The starting design is a 92-residue minibinder that lays its β-sheet against Immunity protein 50. Its first strand pairs with a strand of the target, its second and third strands put side chains onto the face of the target's sheet, and its second helix runs beside the paired strands. All structures and outcomes here come from computation, and none was measured in an experiment.

Target sequence: MKTIKFRNWELIVNDELTKLTYEKVEIGNADSCVCNECKNYSNYRENAFPEEIKNLFIEIGINYRKESEVTRYCKQNNGLHLYGGWFHFKGEFIGKNCEVPVRENSFTFELTKIEENFSIGFRNDNALSFFEDGKNLVQIEFETEIPWTIDKELEADLM

Starting binder: SKEEPVALLEVNLIYKSGEPVQVRVILFRRIDAGPDTPEDDRTRVLIHVPDRMSRVIKNERELDEVLAELDQFGPAQKALLKEEVLEFIADN

Structure prediction before any mutation:
Amino acid sequence: MKTIKFRNWELIVNDELTKLTYEKVEIGNADSCVCNECKNYSNYRENAFPEEIKNLFIEIGINYRKESEVTRYCKQNNGLHLYGGWFHFKGEFIGKNCEVPVRENSFTFELTKIEENFSIGFRNDNALSFFEDGKNLVQIEFETEIPWTIDKELEADLM
Amino acid sequence: SKEEPVALLEVNLIYKSGEPVQVRVILFRRIDAGPDTPEDDRTRVLIHVPDRMSRVIKNERELDEVLAELDQFGPAQKALLKEEVLEFIADN
């Protein structure tokens, strides 16, 4: 267990268990998908995360190449494609929870902008987690805006 | 010019099996569309059921088609998802 200060959050992390868990994962969600949106993400992934976030993930024990989920949402008018997804670590967090309740069974999210094209948030959830035990997991939500970098003829629509 | 991803909604549902699932609903619109553009031409809703489907719809008829394909959910859960999506569109 170690404590990490990250912006306005304090993260209490079992970094050894988190790292061991990610070491057992073979590929990220995008690598298991054959669609063009996933291929684009996999091709650009090395540049989809700010260095600050890559360094944070190393400290936590997350491999940023091994997302639990990533989905392309849309092509924005500026030509960038908005993707959203998440990771997990074993531990707890103190600070802003990105969940905002809407109704009894639904939530929206308020993410924090790290750079112009990247936002992140923290919540308590275990959706599609790689961990054997779903207790004491922090779900890291992210959004990243990336260019289309594979064959132009395969580029998904504006919306 | 710009496009506005308007909002994201997560809906907590339960499969017939009893397993929980978080369905994501993303609403997005073209900001550059003129004021006379019909709603079906401006608004898109992505419905993402993890490991199952990712579908863009533009109206209630297409939502009903998606719900008909989701045999993993019972009628009550389909009704809940439909209500959540329609309310989400109305709120935004």

Along the first strand, binder E10 and N12 form backbone hydrogen bonds with target F107 and N105. Binder L8, I26 and L46 gather around target Y73, while binder R24 lies across target W86 and F109. From the helix, binder E84 and D91 form salt bridges with target R103. Each step below makes one or two changes to the binder, starting from the best design so far, called the parent.

The first step is E3F+E87L, and the modelled interaction gets stronger. In the first strand, F3 rests against target M159 as the glutamate did, but offers an aromatic ring, a natural partner for methionine. In the second helix, E87 only grazes target R103, whereas L87 settles against it. Better nonpolar packing may explain the gain, though neither change is tested alone. Both are carried forward.

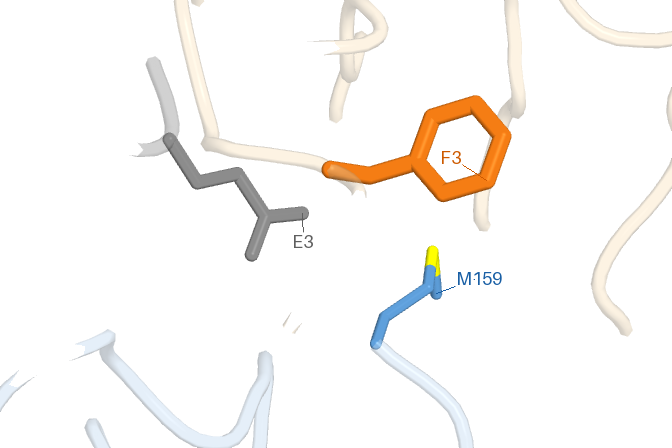
E3F beside target M159, with the old binder laid onto the new pose; in close-ups the old side chain is gray, the new one orange and the target's residues blue. In every panel, a dashed line is a polar contact in that particular model; some don't hold up in repeat predictions, and the text doesn't count them.

With N12T+R24Y, the design underperforms the parent in silico by a wide margin. T12 keeps the backbone hydrogen bond to target N105. In the second strand, Y24 still covers target W86 and F109 and gains a hydrogen bond to target R123, but it gives up the arginine's salt bridge to target E141 and hydrogen bond to target Y73. Those losses are the likelier cause, and the parent stays.

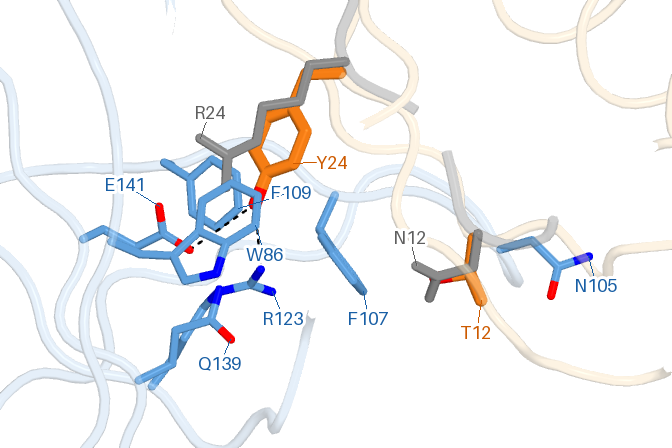
R24Y and N12T, with target residues including W86, N105, F109, R123 and E141.

P50I+L80T leaves the modelled interaction about where it was. Binder P50, in a loop, only skims target E69 and L128. Isoleucine makes fuller contact, with target W86 and L128, and neighbouring binder D51 now meets that leucine too. Meanwhile, the shorter T80 loses the helix's contact with target N105. The gain and loss may cancel, and neither change is kept.

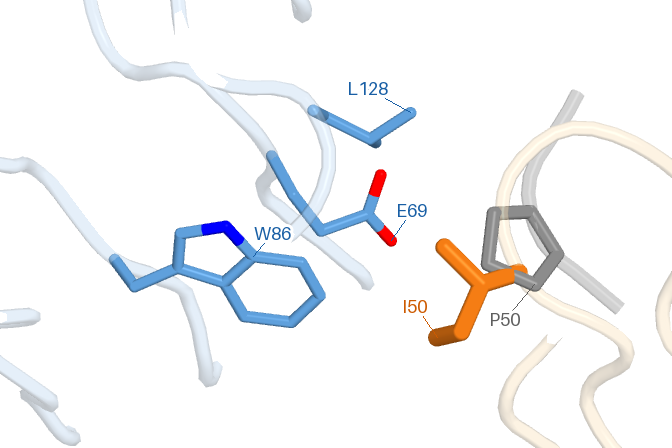
P50I with target E69, W86 and L128.

Next comes R24M+V56L, which makes the modelled interaction much weaker. M24 touches target Y73 but no longer covers target W86 and F109, and it has no charge to pair with target E141. In the fourth strand, L56 keeps the valine's contact with target M159 but loses target L158. A long, flexible side chain seems a poor substitute for arginine without the charged tip, although either change could contribute.

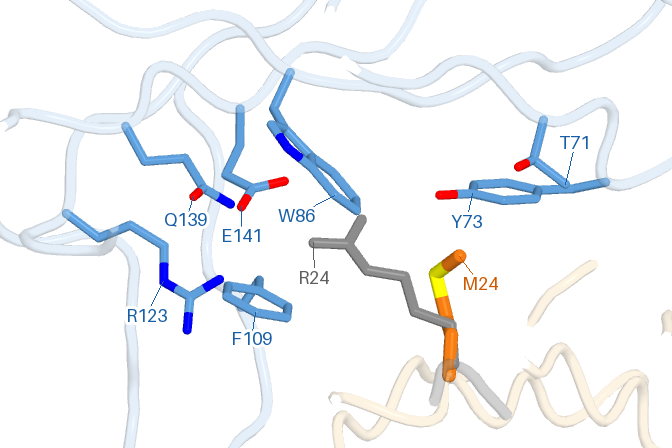
R24M with target residues including Y73, W86, F109 and E141.

V11E+L46Q underperforms heavily in silico. The variant cannot be placed reliably on the target, so there are no new contacts to explain the result. In the parent, V11 sits in the pairing strand, just within reach of target N105 and S106, and L46 in the third strand leans on target Y73. Making both polar could disturb the interface or the binder's own fold.

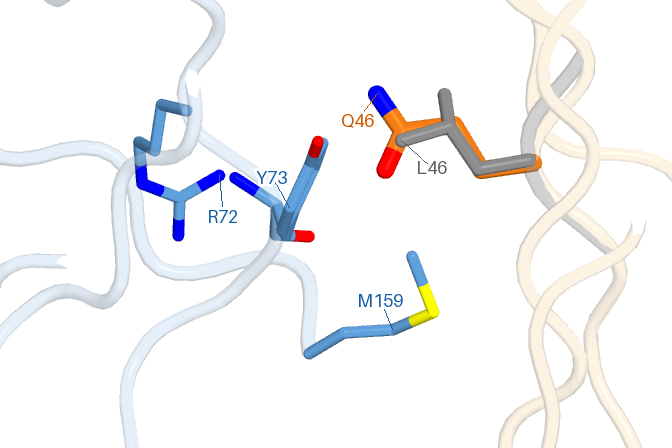
L46Q, with the variant laid onto the parent's pose, beside target R72, Y73 and M159.

After F28L+V66I, the design is level with the parent in silico. L28 in the second strand reaches the same target residues as the phenylalanine, C74 and M159, which suggests that this spot does not require a ring. Binder position 66, in the first helix, has no lasting contact with the target either way. Binder E4 picks up a hydrogen bond to target N77 without evident benefit, and the parent is retained.

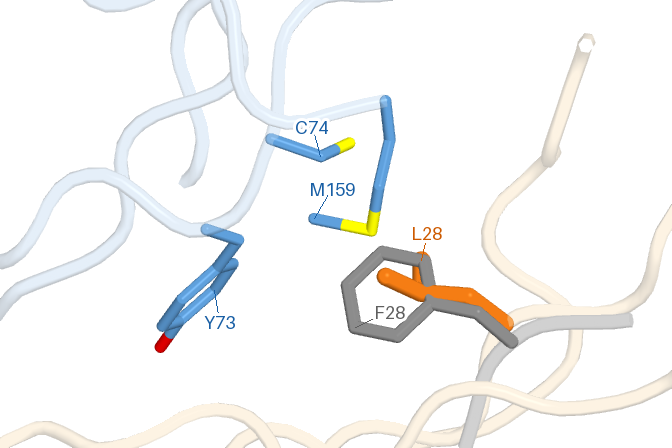
F28L with target Y73, C74 and M159.

The modelled interaction gets far weaker with V56G+E84T. Lacking a side chain, G56 loses target L158 and hardly reaches target M159. T84 gives up everything the glutamate supplies: packing and a salt bridge with target R103, and a hydrogen bond to target S106. The effects spread, as binder L80 leaves target N105 and binder F3 shifts from target M159 to L158. With two separate patches disturbed, the cost cannot be assigned to one.

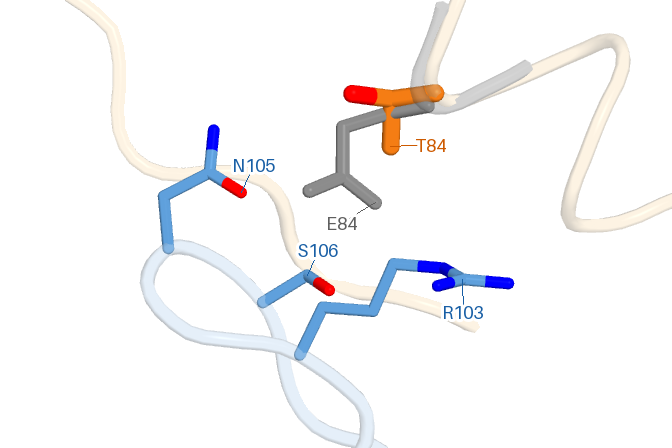
E84T with target R103, N105 and S106.

R24H+V56S greatly underperforms the parent in silico. Histidine, shorter than arginine and mostly neutral, retains only the contact with target W86, and the small, polar S56 merely brushes target M159. Tyrosine, methionine and histidine at binder position 24 all lose the salt bridge to target E141, and all accompany large drops. That points to the arginine as important, even though each replacement comes with a second change.

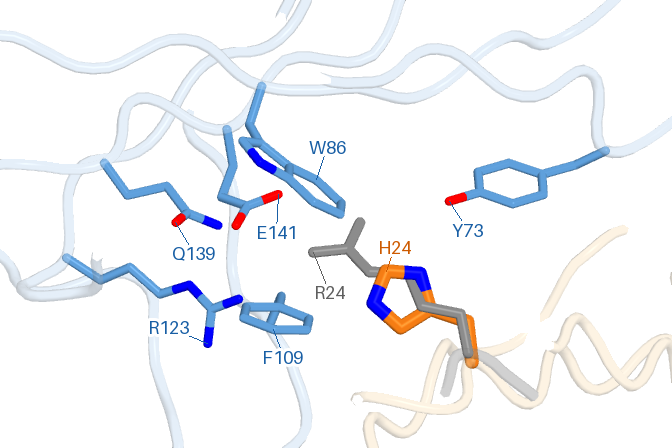
R24H with target residues including Y73, W86, F109 and E141.

E84S+F88E makes little difference to the modelled interaction. S84 loses the salt bridge to target R103 and the hydrogen bond to target S106. One helical turn along, however, E88 forms its own salt bridge with that arginine, which the phenylalanine scarcely reaches. It appears that the helix can supply the negative charge from either position. The pair is not carried forward.

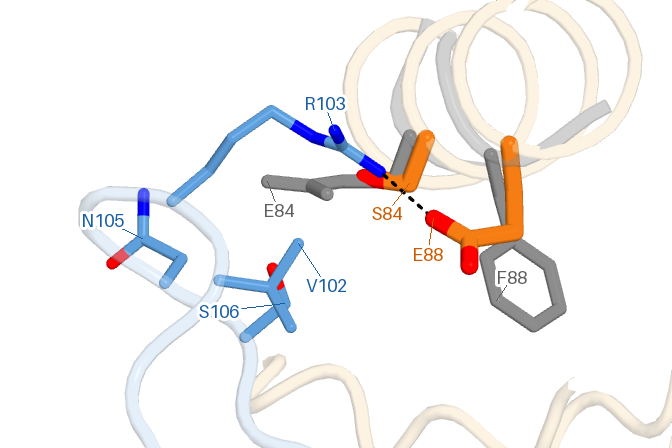
E84S and F88E with target V102, R103, N105 and S106.

With E10L+L46E, the design roughly matches the parent in silico. Binder E10 has mixed surroundings, forming a salt bridge with target R123 while lying close to the like charges of target D125 and E141. L10 keeps the backbone pairing and nestles against target F107, T108 and F109. E46, though, makes only glancing contact with target Y73, and binder L8 also leaves that ring as binder F28 moves onto it. A benefit at position 10 may be hidden by a cost at 46. The parent stays.

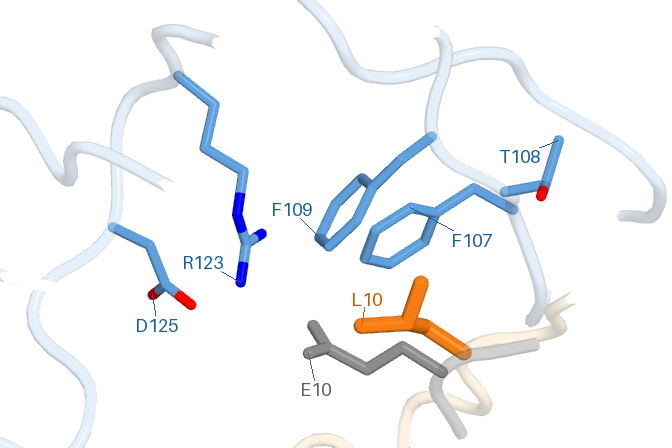
E10L with target F107, T108, F109, R123 and D125.

L9W+E84W weakens the modelled interaction sharply. In the first strand, W9 keeps contact with target V102 but trades target S106 for R103. W84 spreads over target R103, N105 and S106 without the glutamate's salt bridge or hydrogen bond, and binder L80 loses target N105. Two bulky rings may crowd this edge of the target, besides removing a favourable charge.

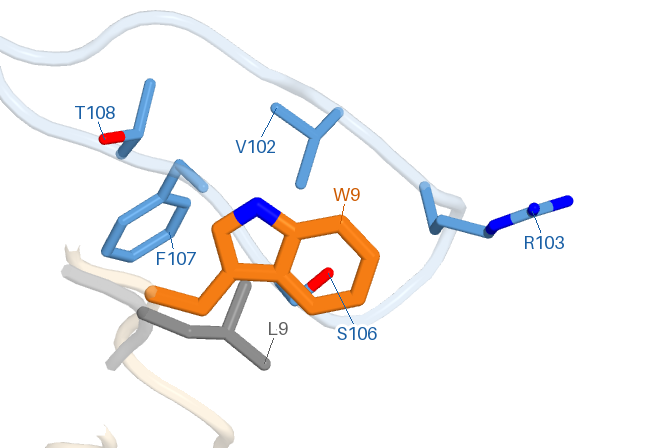
L9W with target residues including V102, R103 and S106.

For L80M+E84A, the modelled interaction is weaker. M80 lies against target N105 much as the leucine does, while A84 is too short to keep a hold on the target. The lost glutamate is therefore the likelier cause. Among the variants that replace E84, only the one supplying a new acid for target R103 keeps pace with the parent.

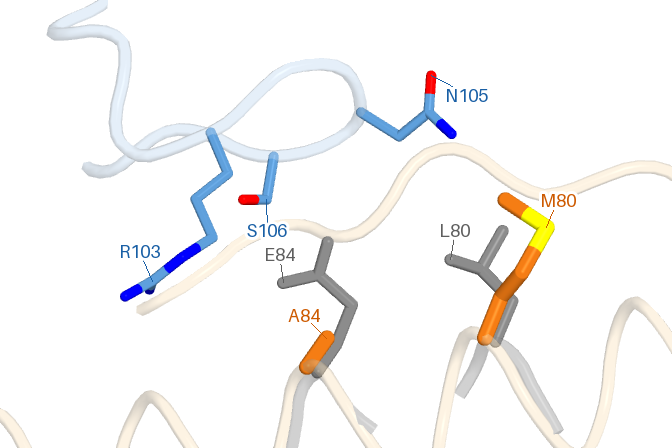
E84A and L80M with target R103, N105 and S106.

The single change L8I performs about as well as the parent in silico. Isoleucine in this first-strand position touches the same target rings, Y73 and F109, and the backbone hydrogen bond to target T108 persists. The site seems to accept either branched hydrophobic shape, and the leucine remains.

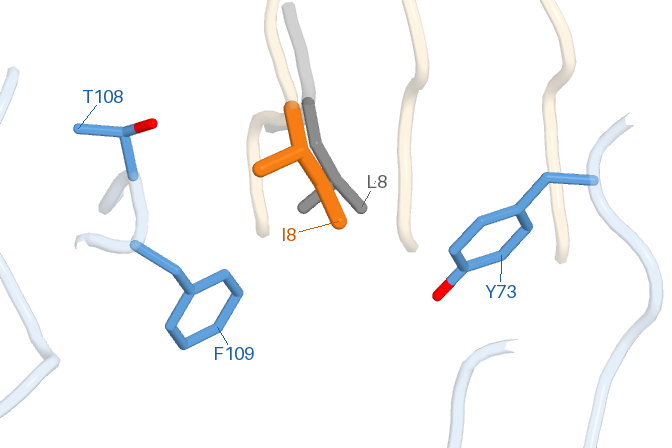
L8I with target Y73, T108 and F109.

I31Q+D51R outperforms the parent in silico. Both positions are in loops. Binder D51 places a negative charge near target E69, and arginine turns that repulsion into a salt bridge, while also hydrogen bonding to the backbone of target S68 and resting on target L128. Q31, like the isoleucine, only grazes target N77, although binder E4 gains a hydrogen bond to that residue. The charge reversal is the more obvious explanation, but it is not tested alone. Both changes enter the new parent.

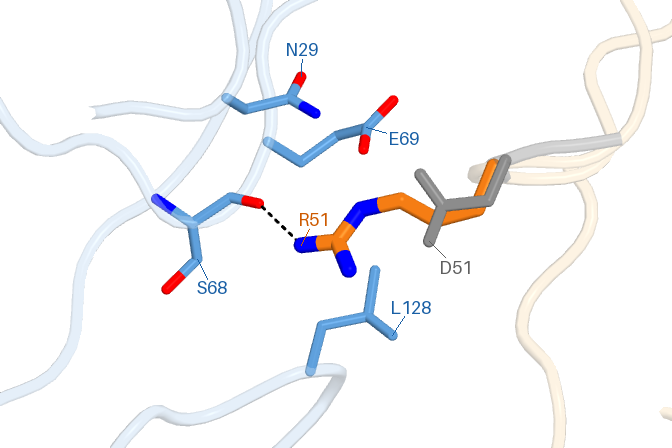
D51R with target N29, S68, E69 and L128.

Under L9M+N12Y, the modelled interaction is essentially unchanged. M9 stays against target S106 but loses target V102. Y12 preserves the backbone bond to target N105, adds packing against target F107, and hydrogen bonds to target R123 and D125. These additions bring no net gain, perhaps because the loss at binder position 9 offsets them, and the pair is set aside.

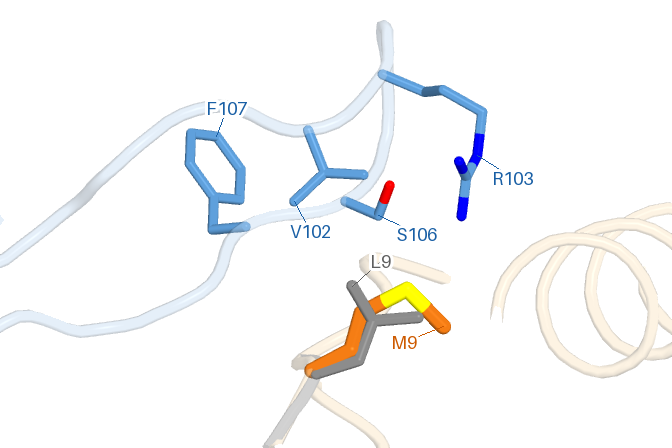
L9M with target V102, R103, S106 and F107.

With E10V alone, the modelled interaction gets stronger. Valine keeps the backbone pairing with target F107 and sits against the rings of target F107 and F109. The salt bridge to target R123 goes, but so does the repulsion from target D125 and E141. A neutral, β-branched residue probably suits both the strand and its aromatic neighbours, in line with the idea that L46E masked a benefit from E10L. Elsewhere, binder Q22 meets target F107 and binder S1 hydrogen bonds to target D157, while binder R51 loses its salt bridge to target E69. E10V is carried forward.

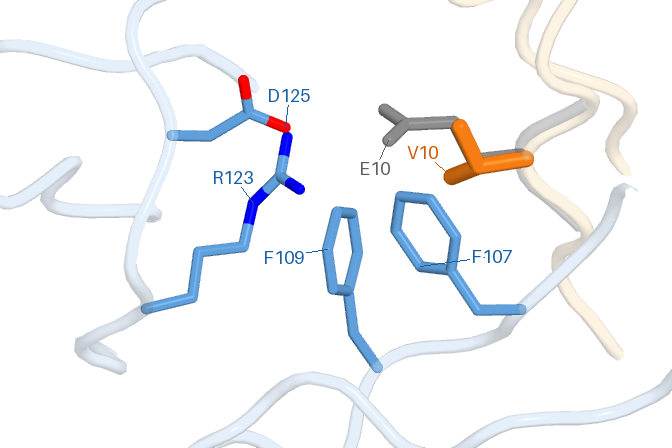
E10V with target F107, F109, R123 and D125.

S1E+E4L comes out about even with the parent in silico. At the binder's N-terminus, E1 loses the serine's hydrogen bond to target D157, and L4 gives up the glutamate's hydrogen bonds to target N77. Binder R44 also loses a bond to the backbone of target M159. These peripheral bonds seem to contribute little, and the parent stands.

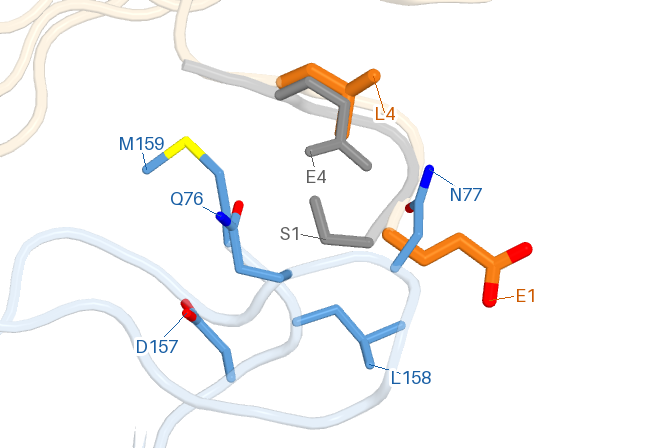
S1E and E4L with target Q76, N77, D157, L158 and M159.

The best design in the series is E3F+E10V+I31Q+D51R+E87L. It far outperforms the start in silico, and its interface is predicted with confidence.

Its sequence: SKFEPVALLVVNLIYKSGEPVQVRVILFRRQDAGPDTPEDDRTRVLIHVPRRMSRVIKNERELDEVLAELDQFGPAQKALLKEEVLLFIADN

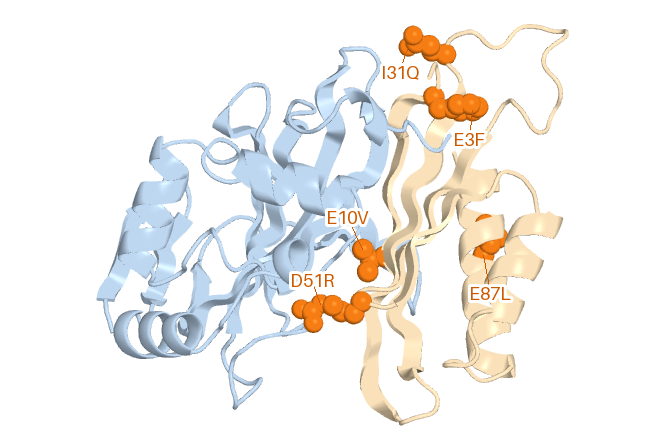
The whole final complex, with the target pale blue, the binder pale orange and the side chains that differ from the start as orange spheres.

Against this target, the predictions favor a binder strand that pairs with target N105 and F107 through the backbone at positions 12 and 10. That strand does best with medium-sized hydrophobic side chains: leucine or isoleucine at 8, leucine at 9, and valine in preference to glutamate at 10. Across the sheet, the favoured arrangement has arginine at 24, covering target W86 and F109 and reaching target E141, with nonpolar residues at 26 and 46 for target Y73 and at 3, 28 and 56 for target M159. The helix should offer target R103 an acid, from 84 or possibly 88, alongside L87 and D91, and the loop near target E69 appears better served by arginine than aspartate at 51.

The predictions argue against replacing binder R24, removing E84 without a substitute acid, shrinking V56, putting tryptophans at both 9 and 84, or making 11 and 46 polar together. All of these cautions come from paired changes, and the first two have the most consistent support.